The target was a bacterial PemK/MazF family toxin from a type II toxin-antitoxin system.

Target sequence: MTTEPGQVYLVDLGLAAKIRPMVVVSRKDANAPRALAVCAPMTTASRGSRYEIPVGRPGFLREQSFVNLQGLQSIQYHELKRMIGRLPDKEMQEVRRGLEWVFGLAGAKA

Starting antibody Fv, numbered sequentially along each chain: VH: QVQLVQSGAEVKKPGASVKVSCKASGYTFTDSYIHWVRQAPGQGLEWMGYINPEAGRTKYNEKFKGKATMTSDTSASTAYMELSSLRSDDTAVYYCARQEGPYLGAFDYWGQGTTVTVSS VL: DIVMTQSPSTLSASVGDRVTITCKASQSVDTYLAWYQQKPGKAPKLLISDATSLASGVPSRFSGSGSGTEFTLTISSLQPDDFATYFCQQKGSSPDTFGQGTKLEIK

Predicted starting complex, target first:
């Protein structure tokens, strides 16, 4: 299995955990050393912070949505239950800029 | 175990209003949309709208805009639907239903239904 | 609004029969379609989500197929518990709309 950035999956963490839409933010790598993708959850409830990247209303969701970068986590491939869509490149560029800011990387716009 | 329990049957006169409750248990109430669906006697199912309890936002089928008002009380894990200016053709069973997941999920759990009868 | 047309409106069948119910959408709804079973006096029960995905606890004799505008619910070997009314629901375009229903009766 090879994931690509921008893919949105329903994620099931098991054991009474609820299913959530999460966007893959890690690079595509056919030779990844582990069966893990780095993902951020999507939410309809923004707190107006720089952690929440607006992505409009994707056709696979009911409402205006945000990528919550504060919820970033690694997800095992078997927890990626179903791909429900993909974010456009424009929105993914903003997600990547948000991650640069979250991690305090050079080039992040203040 | 996920469960939706609705308030009991109501008999109303034309012009009155009614507020139906839908108490949720067995999951985190704000994690799922609650939809309302009506079924007139001997008829099919008709989607009325939803409430997103996390955001407090609603969406109505245009047919019921102005007739129905959907609200929720997150501290009580309860959704409400109020029908105003009742007419005899509002006589129906009204269901609440939980949407599976935050995407375009199906309705995986339903309340038992609340019969609203409007007669003079 | 997307009109969902079910056929047949009524279906008579015997225990053990293979039955097929179709649902046609007036516009493409991709795979955003669910199937429900309803018995008299009861709430609908989810059978199939996303056109093809069997809901938890639903017997494997139920299956769904289709995408776009035409969808099929199949019961491979009819059991006595399966006599009910079946509804499809599209969720691909607001407002959500249901088919008019298919009543499955004992022959």
């Amino acid at each position: 299995m090879t994931t690509e950035p921008g893919q949105v999956y329903l994620v099931d963490l098991g054991l009474a955990a609820k299913i959530r839409p999460m966007v893959v933010v890690s690079r595509k790598d056919a030779n990844a050393p582990r069966a893990l993708a780095v993902c951020a959850p999507m939410t309809t409830a923004s707190r107006g912070s720089r952690y929440e990247i607006p992505v409009g209303r994707p056709g696979f969701l009911r409402e205006q949505s945000f990528v919550n970068l504060q919820g970033l986590q690694s997800i095992q491939y078997h927890e990626l239950k179903r791909m429900i869509g993909r974010l456009p490149d424009k929105e993914m560029q903003e997600v990547r800029r948000g991650l640069e800011w979250v991690f305090g990387l050079a080039g992040a716009k203040a | 175990q996920v469960q939706l329990v609705q308030s009991g049957a109501e008999v109303k006169k034309p012009g009155a209003s009614v507020k139906v409750s839908c108490k949720a248990s067995g999951y985190t109430f704000t994690d799922s949309y609650i939809h309302w669906v009506r079924q007139a006697p001997g008829q099919g199912l008709e989607w009325m709208g939803y409430i997103n309890p996390e955001a407090g936002r609603t969406k109505y089928n245009e047919k019921f805009k102005g007739k129905a008002t959907m609200t929720s009380d997150t501290s009580a894990s309860t959704a409400y639907m109020e029908l105003s200016s009742l007419r005899s053709d509002d006589t129906a069973v009204y269901y609440c239903a939980r949407q599976e997941g935050p995407y375009l999920g199906a309705f995986d759990y339903w309340g038992q239904g609340t019969t609203v009868t409007v007669s003079s | 609004d997307i009109v969902m047309t079910q056929s047949p409106s009524t279906l008579s069948a015997s225990v053990g029969d293979r039955v097929t119910i179709t649902c046609k959408a007036s516009q493409s709804v991709d795979t955003y379609l669910a199937w429900y079973q309803q018995k008299p006096g009861k709430a609908p029960k989810l059978l199939i989500s996303d056109a093809t995905s069997l809901a938890s606890g639903v017997p494997s004799r139920f299956s769904g197929s289709g995408s776009g505008t035409e969808f099929t619910l199949t019961i491979s070997s009819l059991q006595p518990d399966d006599f009910a009314t079946y509804f499809c629901q599209q969720k691909g375009s607001s407002p959500d709309t249901f088919g008019q229903g298919t009543k499955l009766e004992i022959k």

Every structure and every effect on binding described here was predicted by computer, and none was measured.

The first mutant had lysine in place of heavy Tyr50 and scored far below the starting design, which remained the baseline. The tyrosine, in CDR-H2, had rested against target Arg62 and Glu63 and hydrogen-bonded to the glutamate. The mutant could not be placed reliably on the target, but losing the ring and putting a positive charge beside Arg62 were plausible causes.

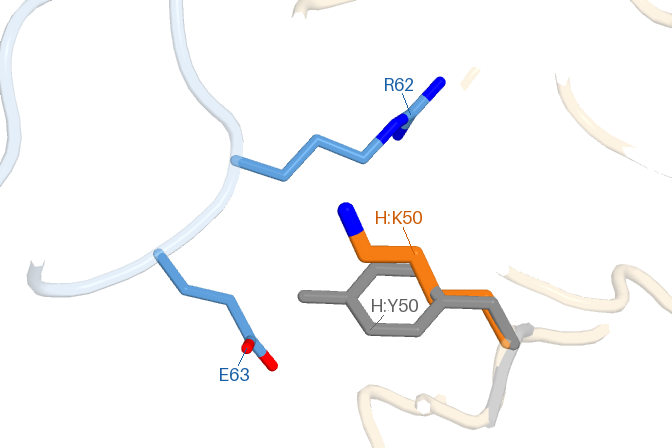
Lysine (orange) in place of heavy Tyr50 (gray), overlaid on the starting pose, with target Arg62 and Glu63 in blue. Throughout, dashed lines are the polar contacts of just the one model drawn; only those that persist from model to model count as bonds in the text.

With phenylalanine in place of heavy Pro102, the modelled interface improved. Proline at this CDR-H3 position had touched only target Pro21, whereas the larger ring also reached Arg20 and Thr44. Heavy Glu54 added hydrogen bonds to target Thr43 and the Thr44 backbone. The wider contact probably helped, and the mutant became the baseline.

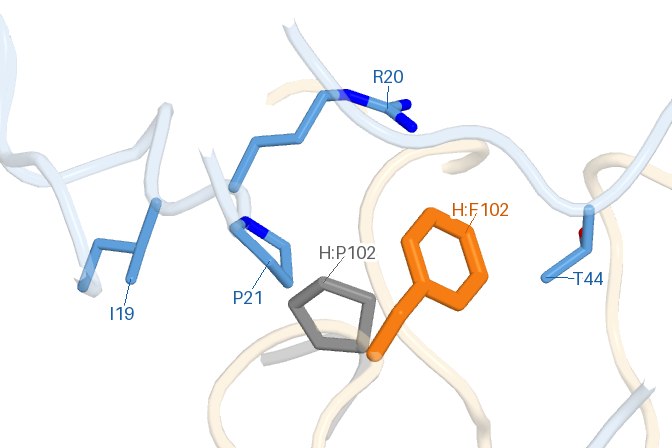
Phenylalanine in place of heavy Pro102, with target Arg20, Pro21 and Thr44.

Glutamate in place of light Ser94 made predicted binding stronger and was kept. The serine, in CDR-L3, had no lasting contact with the target, while glutamate formed a salt bridge to target Arg62, already paired with light Asp96. A second acid at this arginine apparently outweighed the contacts lost between heavy Tyr50 and target Glu63.

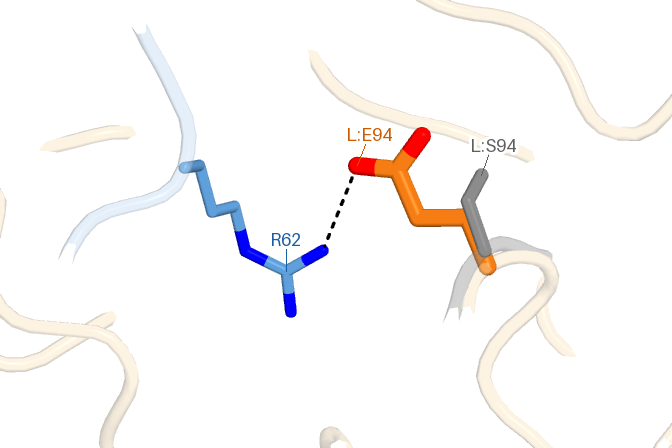
Glutamate in place of light Ser94, with target Arg62.

Proline in place of heavy Phe102, a return to the starting residue, scored below the baseline. It touched target Pro21 but gave up the ring's contacts with Arg20 and Thr44, and heavy Glu54 lost its hydrogen bond to the target backbone. Phenylalanine thus ranked above proline with either serine or glutamate at light position 94.

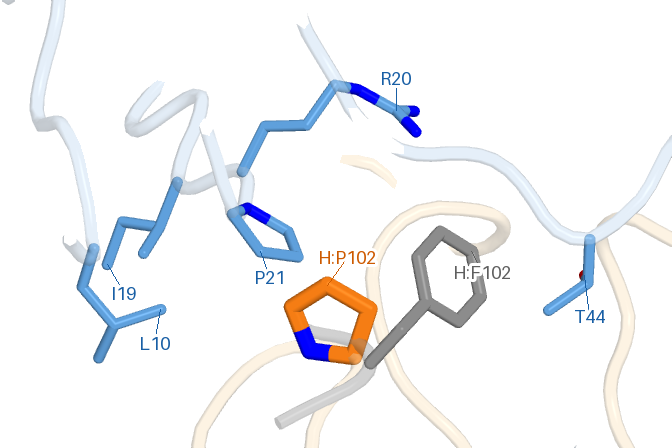
Proline in place of heavy Phe102, with target Arg20, Pro21 and Thr44.

The next mutant carried phenylalanine in place of heavy Tyr103, and the modelled interface deteriorated. Both rings lay against target Ile84, but phenylalanine exchanged contact with Phe60 for Leu10 and Arg82, and neighbouring heavy Leu104 lost touch with target Leu61. The hydroxyl may have helped orient this part of CDR-H3.

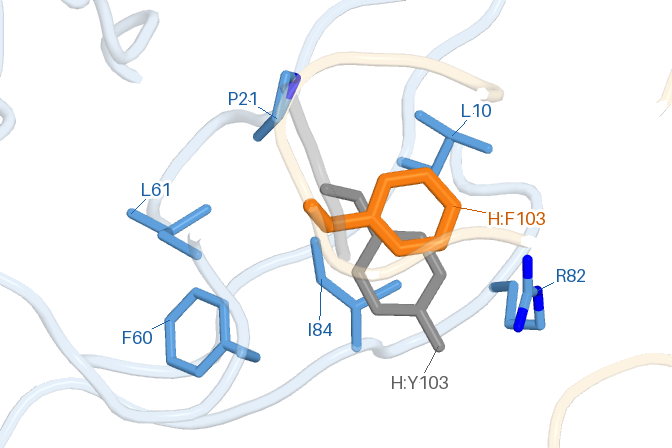
Phenylalanine in place of heavy Tyr103, with target Leu10, Phe60, Arg82 and Ile84.

With aspartate in place of heavy Glu54, predicted binding was weaker. The CDR-H2 glutamate had formed a salt bridge to target Arg20, hydrogen-bonded to Thr43 and Thr44, and touched Ala45. Aspartate only grazed Thr44 and Ala45. It has the same charge but one less methylene, so reach was the likely problem.

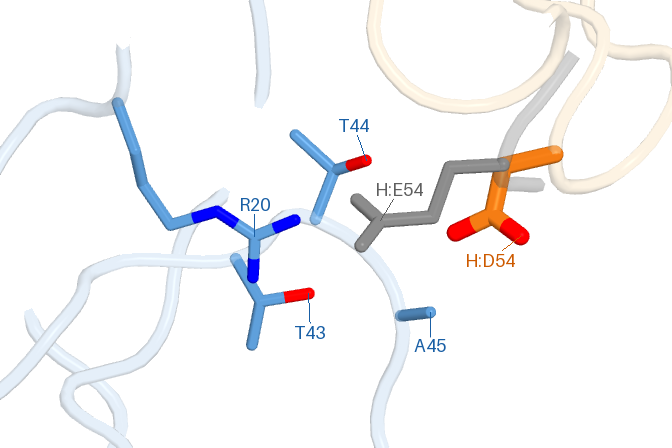
Aspartate in place of heavy Glu54, with target Arg20, Thr43, Thr44 and Ala45.

Glutamate in place of heavy Asp31, in CDR-H1, scored below the baseline. The salt bridge to target Arg20 survived, but the side chain's packing moved from Ile19 and Arg20 to Lys18, and heavy Tyr103 came away from target Phe60. Here the longer acid seemed to fit the target loop less well.

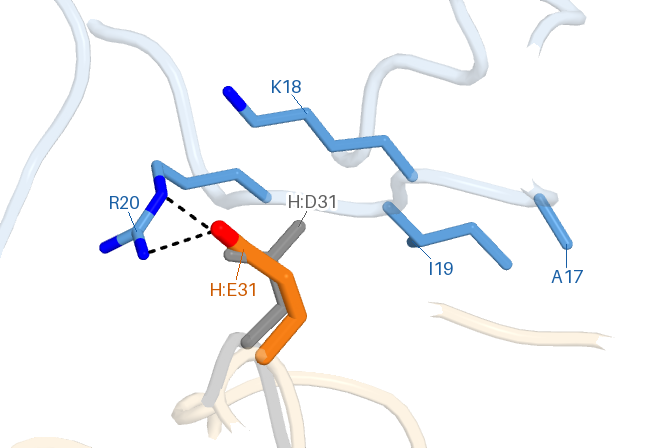
Glutamate in place of heavy Asp31, with target Lys18, Ile19 and Arg20.

Tyrosine in place of light Lys91 scored above the baseline and was carried forward. Both residues only brushed target Arg62, so direct contacts did not explain the gain, although removing a positive charge near the arginine may have helped. Elsewhere, heavy Asp31 gained a salt bridge to target Lys18, while heavy Glu100 lost one to target Arg82.

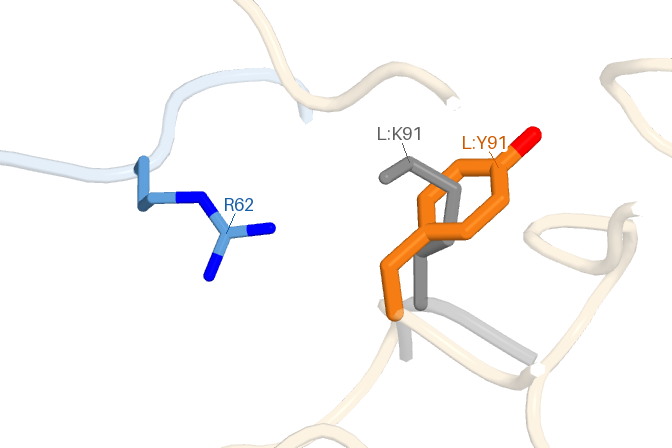
Tyrosine in place of light Lys91, with target Arg62.

With valine in place of heavy Gly101, the modelled interface deteriorated sharply. Valine pressed against target Ile19, which glycine had scarcely reached, but heavy His35 and Tyr50 lost contact with target Arg62 and Glu63, respectively. CDR-H3 may have needed glycine's small size or backbone freedom to sit well.

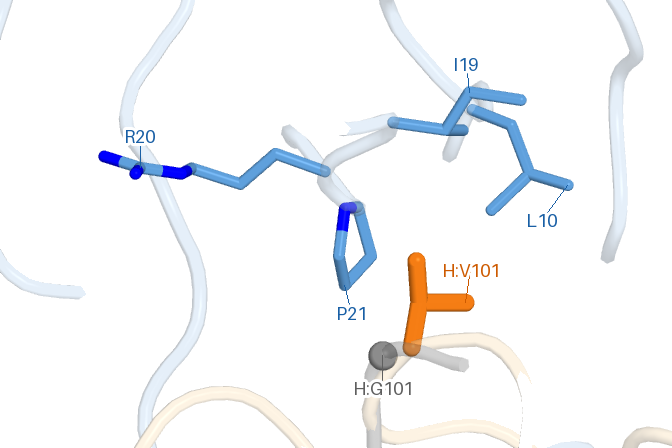
Valine in place of heavy Gly101, with target Leu10, Ile19, Arg20 and Pro21.

A double mutant, with tyrosine in place of heavy Asp31 and asparagine in place of heavy Phe102, scored about level with the baseline and was not kept. Tyrosine still touched target Lys18 but could not form the salt bridges to Lys18 and Arg20. Asparagine traded contact with target Thr44 for Pro21 and a hydrogen bond to the Met42 backbone. The two mutations could have been neutral individually or could have offset each other.

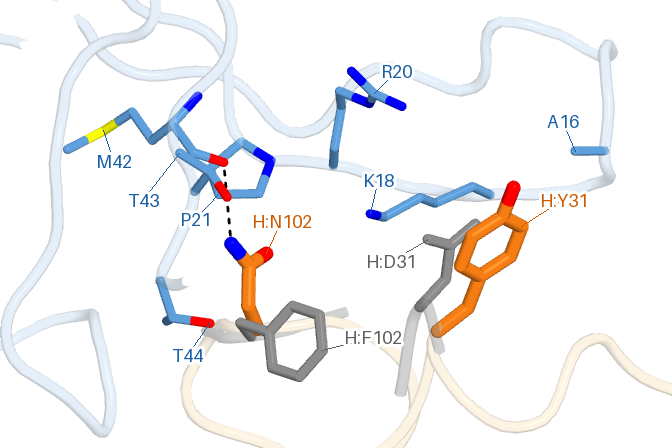
Tyrosine in place of heavy Asp31 and asparagine in place of heavy Phe102, with target Lys18, Arg20, Pro21, Met42 and Thr44.

Isoleucine in place of both light Glu94 and light Asp96 gave weaker predicted binding. Two salt bridges to target Arg62 became marginal contacts, and heavy His35 also left the arginine. New hydrogen bonds from heavy Tyr50 and the light Tyr91 backbone did not make up the difference. The lost charges probably mattered, though their separate shares were unclear.

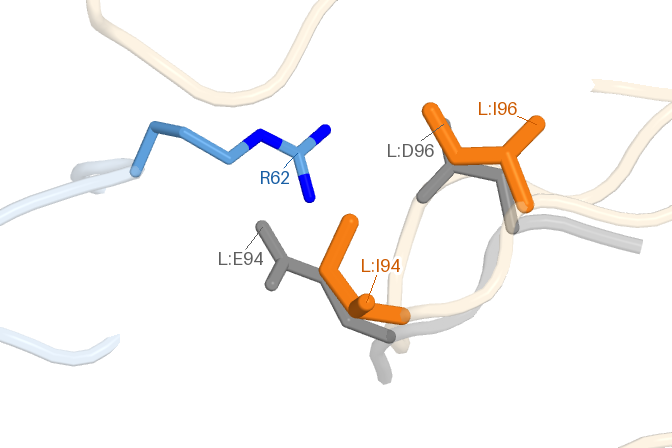
Isoleucine in place of light Glu94 and light Asp96, with target Arg62.

Aspartate in place of heavy Leu104 scored far below the baseline. Leucine had lain across target Phe60, Leu61 and Arg62, with a main-chain hydrogen bond to Phe60. Aspartate kept that bond, still touched Phe60 and Leu61, and even added a salt bridge and a hydrogen bond to Arg62. The likely cost was stripping water from a carboxylate to set it against hydrophobic residues.

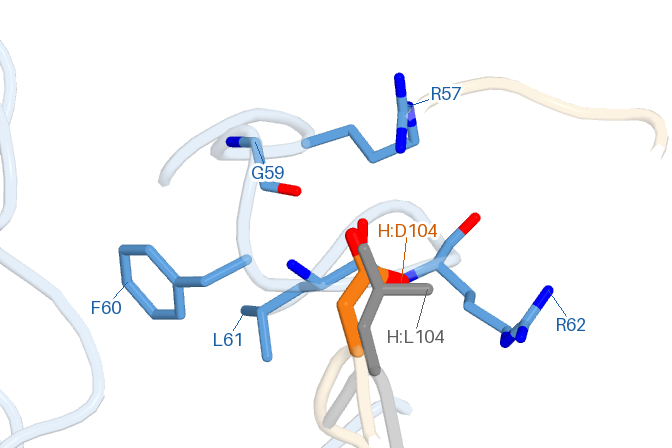
Aspartate in place of heavy Leu104, with target Phe60, Leu61 and Arg62.

With threonine in place of heavy Ala55 and asparagine in place of heavy Gly105, the modelled interface improved, and both mutations entered the baseline. Threonine settled against target Ala45, which alanine had only grazed, while position 105 stayed at the fringe of target Arg62. Several contacts were lost, including the salt bridge from heavy Asp31 to target Arg20. The contacts therefore gave no clear explanation, and neither mutation could be credited alone.

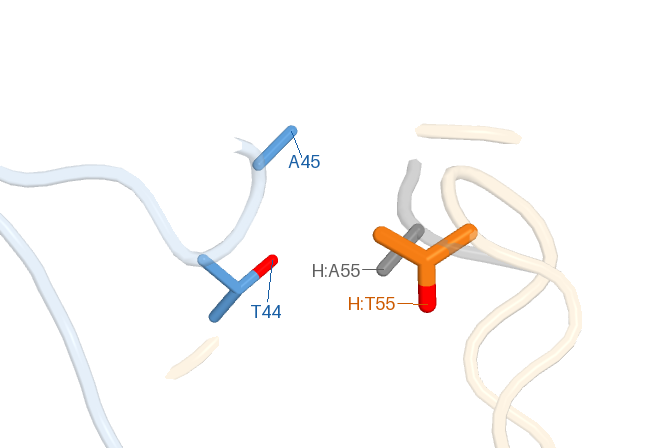
Threonine in place of heavy Ala55, with target Thr44 and Ala45.

Arginine in place of heavy Tyr33, together with tyrosine in place of heavy Leu104, made predicted binding much weaker. Tyr33 had lain against target Arg62 and Glu63 and hydrogen-bonded to the latter. Arginine lost that packing but bonded to target Thr44 and paired with Glu63, while heavy Arg57 lost its own salt bridge to that glutamate. Tyr104 still covered target Phe60 to Arg62 and gained a hydrogen bond to the target's Arg57, but the main-chain bond to Phe60 disappeared. Competition for Glu63 or crowding at position 104 could each have contributed.

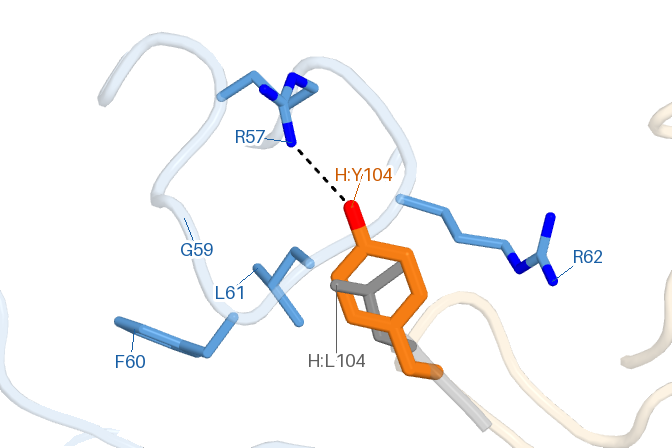
Tyrosine in place of heavy Leu104, with target Arg57, Phe60, Leu61 and Arg62.

Proline in place of light Asp96 scored below the baseline. The salt bridge to target Arg62 vanished and proline made no lasting contact, although heavy Phe102 gained contacts with target Pro21, Met42 and Thr43. Light Glu94 was still present, which suggested that one acid did not fully substitute for the pair. Proline may also have altered the loop.

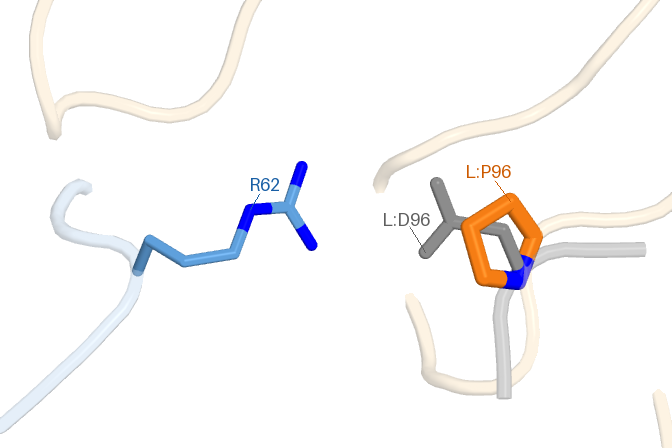
Proline in place of light Asp96, with target Arg62.

Glycine in place of both heavy Ala106 and light Asp30 left predicted binding essentially unchanged, and the baseline stood. Neither position held a persistent contact with the target before or after, consistent with the lack of effect.

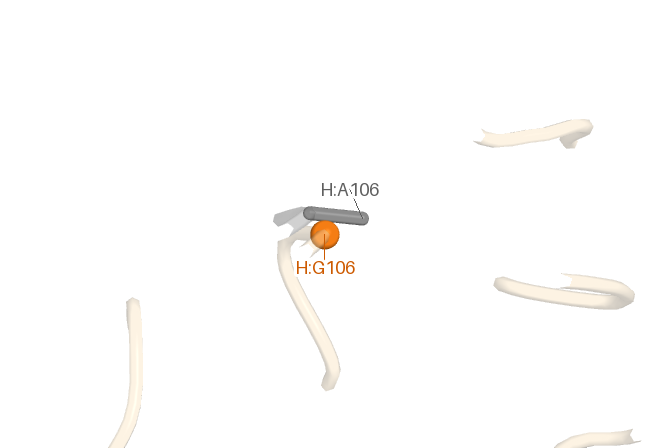
Glycine in place of heavy Ala106, with no target residue near enough to be drawn.

With phenylalanine in place of light Tyr32, the modelled interface scored about the same, and the mutation was not kept. The CDR-L1 tyrosine had skimmed target Gly59, Phe60 and Ile84. Phenylalanine sat more firmly against Phe60, but this contact brought no evident benefit.

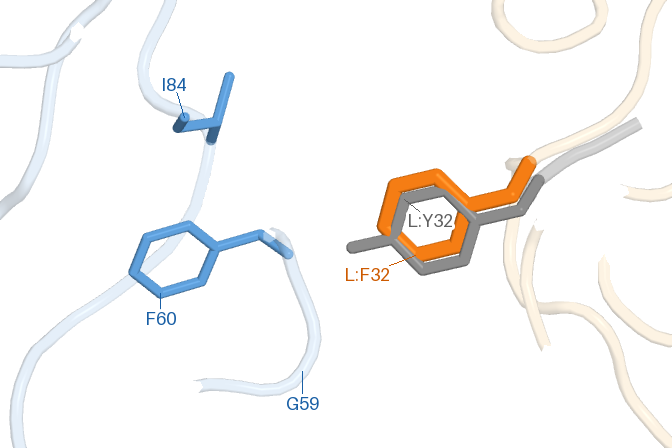
Phenylalanine in place of light Tyr32, with target Gly59, Phe60 and Ile84.

The best design of the series differed from the start at heavy Thr55, Phe102 and Asn105 and at light Tyr91 and Glu94. It scored far above the starting design, and its interface was predicted with confidence.

Final sequence: VH: QVQLVQSGAEVKKPGASVKVSCKASGYTFTDSYIHWVRQAPGQGLEWMGYINPETGRTKYNEKFKGKATMTSDTSASTAYMELSSLRSDDTAVYYCARQEGFYLNAFDYWGQGTTVTVSS VL: DIVMTQSPSTLSASVGDRVTITCKASQSVDTYLAWYQQKPGKAPKLLISDATSLASGVPSRFSGSGSGTEFTLTISSLQPDDFATYFCQQYGSEPDTFGQGTKLEIK

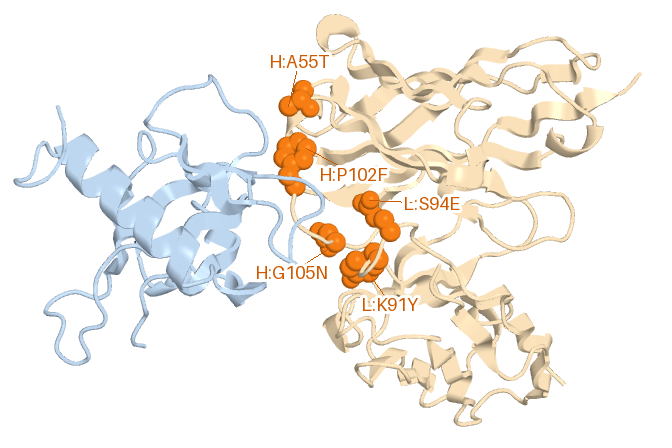
The final complex, with the target in pale blue, the binder in pale orange and the side chains that differ from the start as orange spheres.

The predictions favored a binder that enclosed target Arg62 and Glu63. Arg62 was met by acids at light 94 and 96, rings at heavy 33, 35 and 50, and a hydrogen bond from heavy Gln99, with tyrosine preferred over lysine at nearby light 91. Glu63 was held by heavy Tyr33, Asn52 and Arg57. In CDR-H3, the favored residues were glycine at 101, phenylalanine over proline at 102, tyrosine at 103 against target Leu10, Pro21 and Ile84, and leucine at 104 against target Phe60 and Leu61. The longer acid suited heavy 54, which sat with heavy Thr55 against target Ala45, while the shorter one suited heavy 31, beside target Lys18. Light Asp50 paired with target Arg82 but was never varied.

The predictions argued against lysine near target Arg62, removal of its acidic partners, a branched side chain at heavy 101, an acid at heavy 104, and arginine at heavy 33 combined with tyrosine at 104. They favored an added salt bridge when it came from a previously idle position, but not when it replaced a well-packed hydrophobic side chain.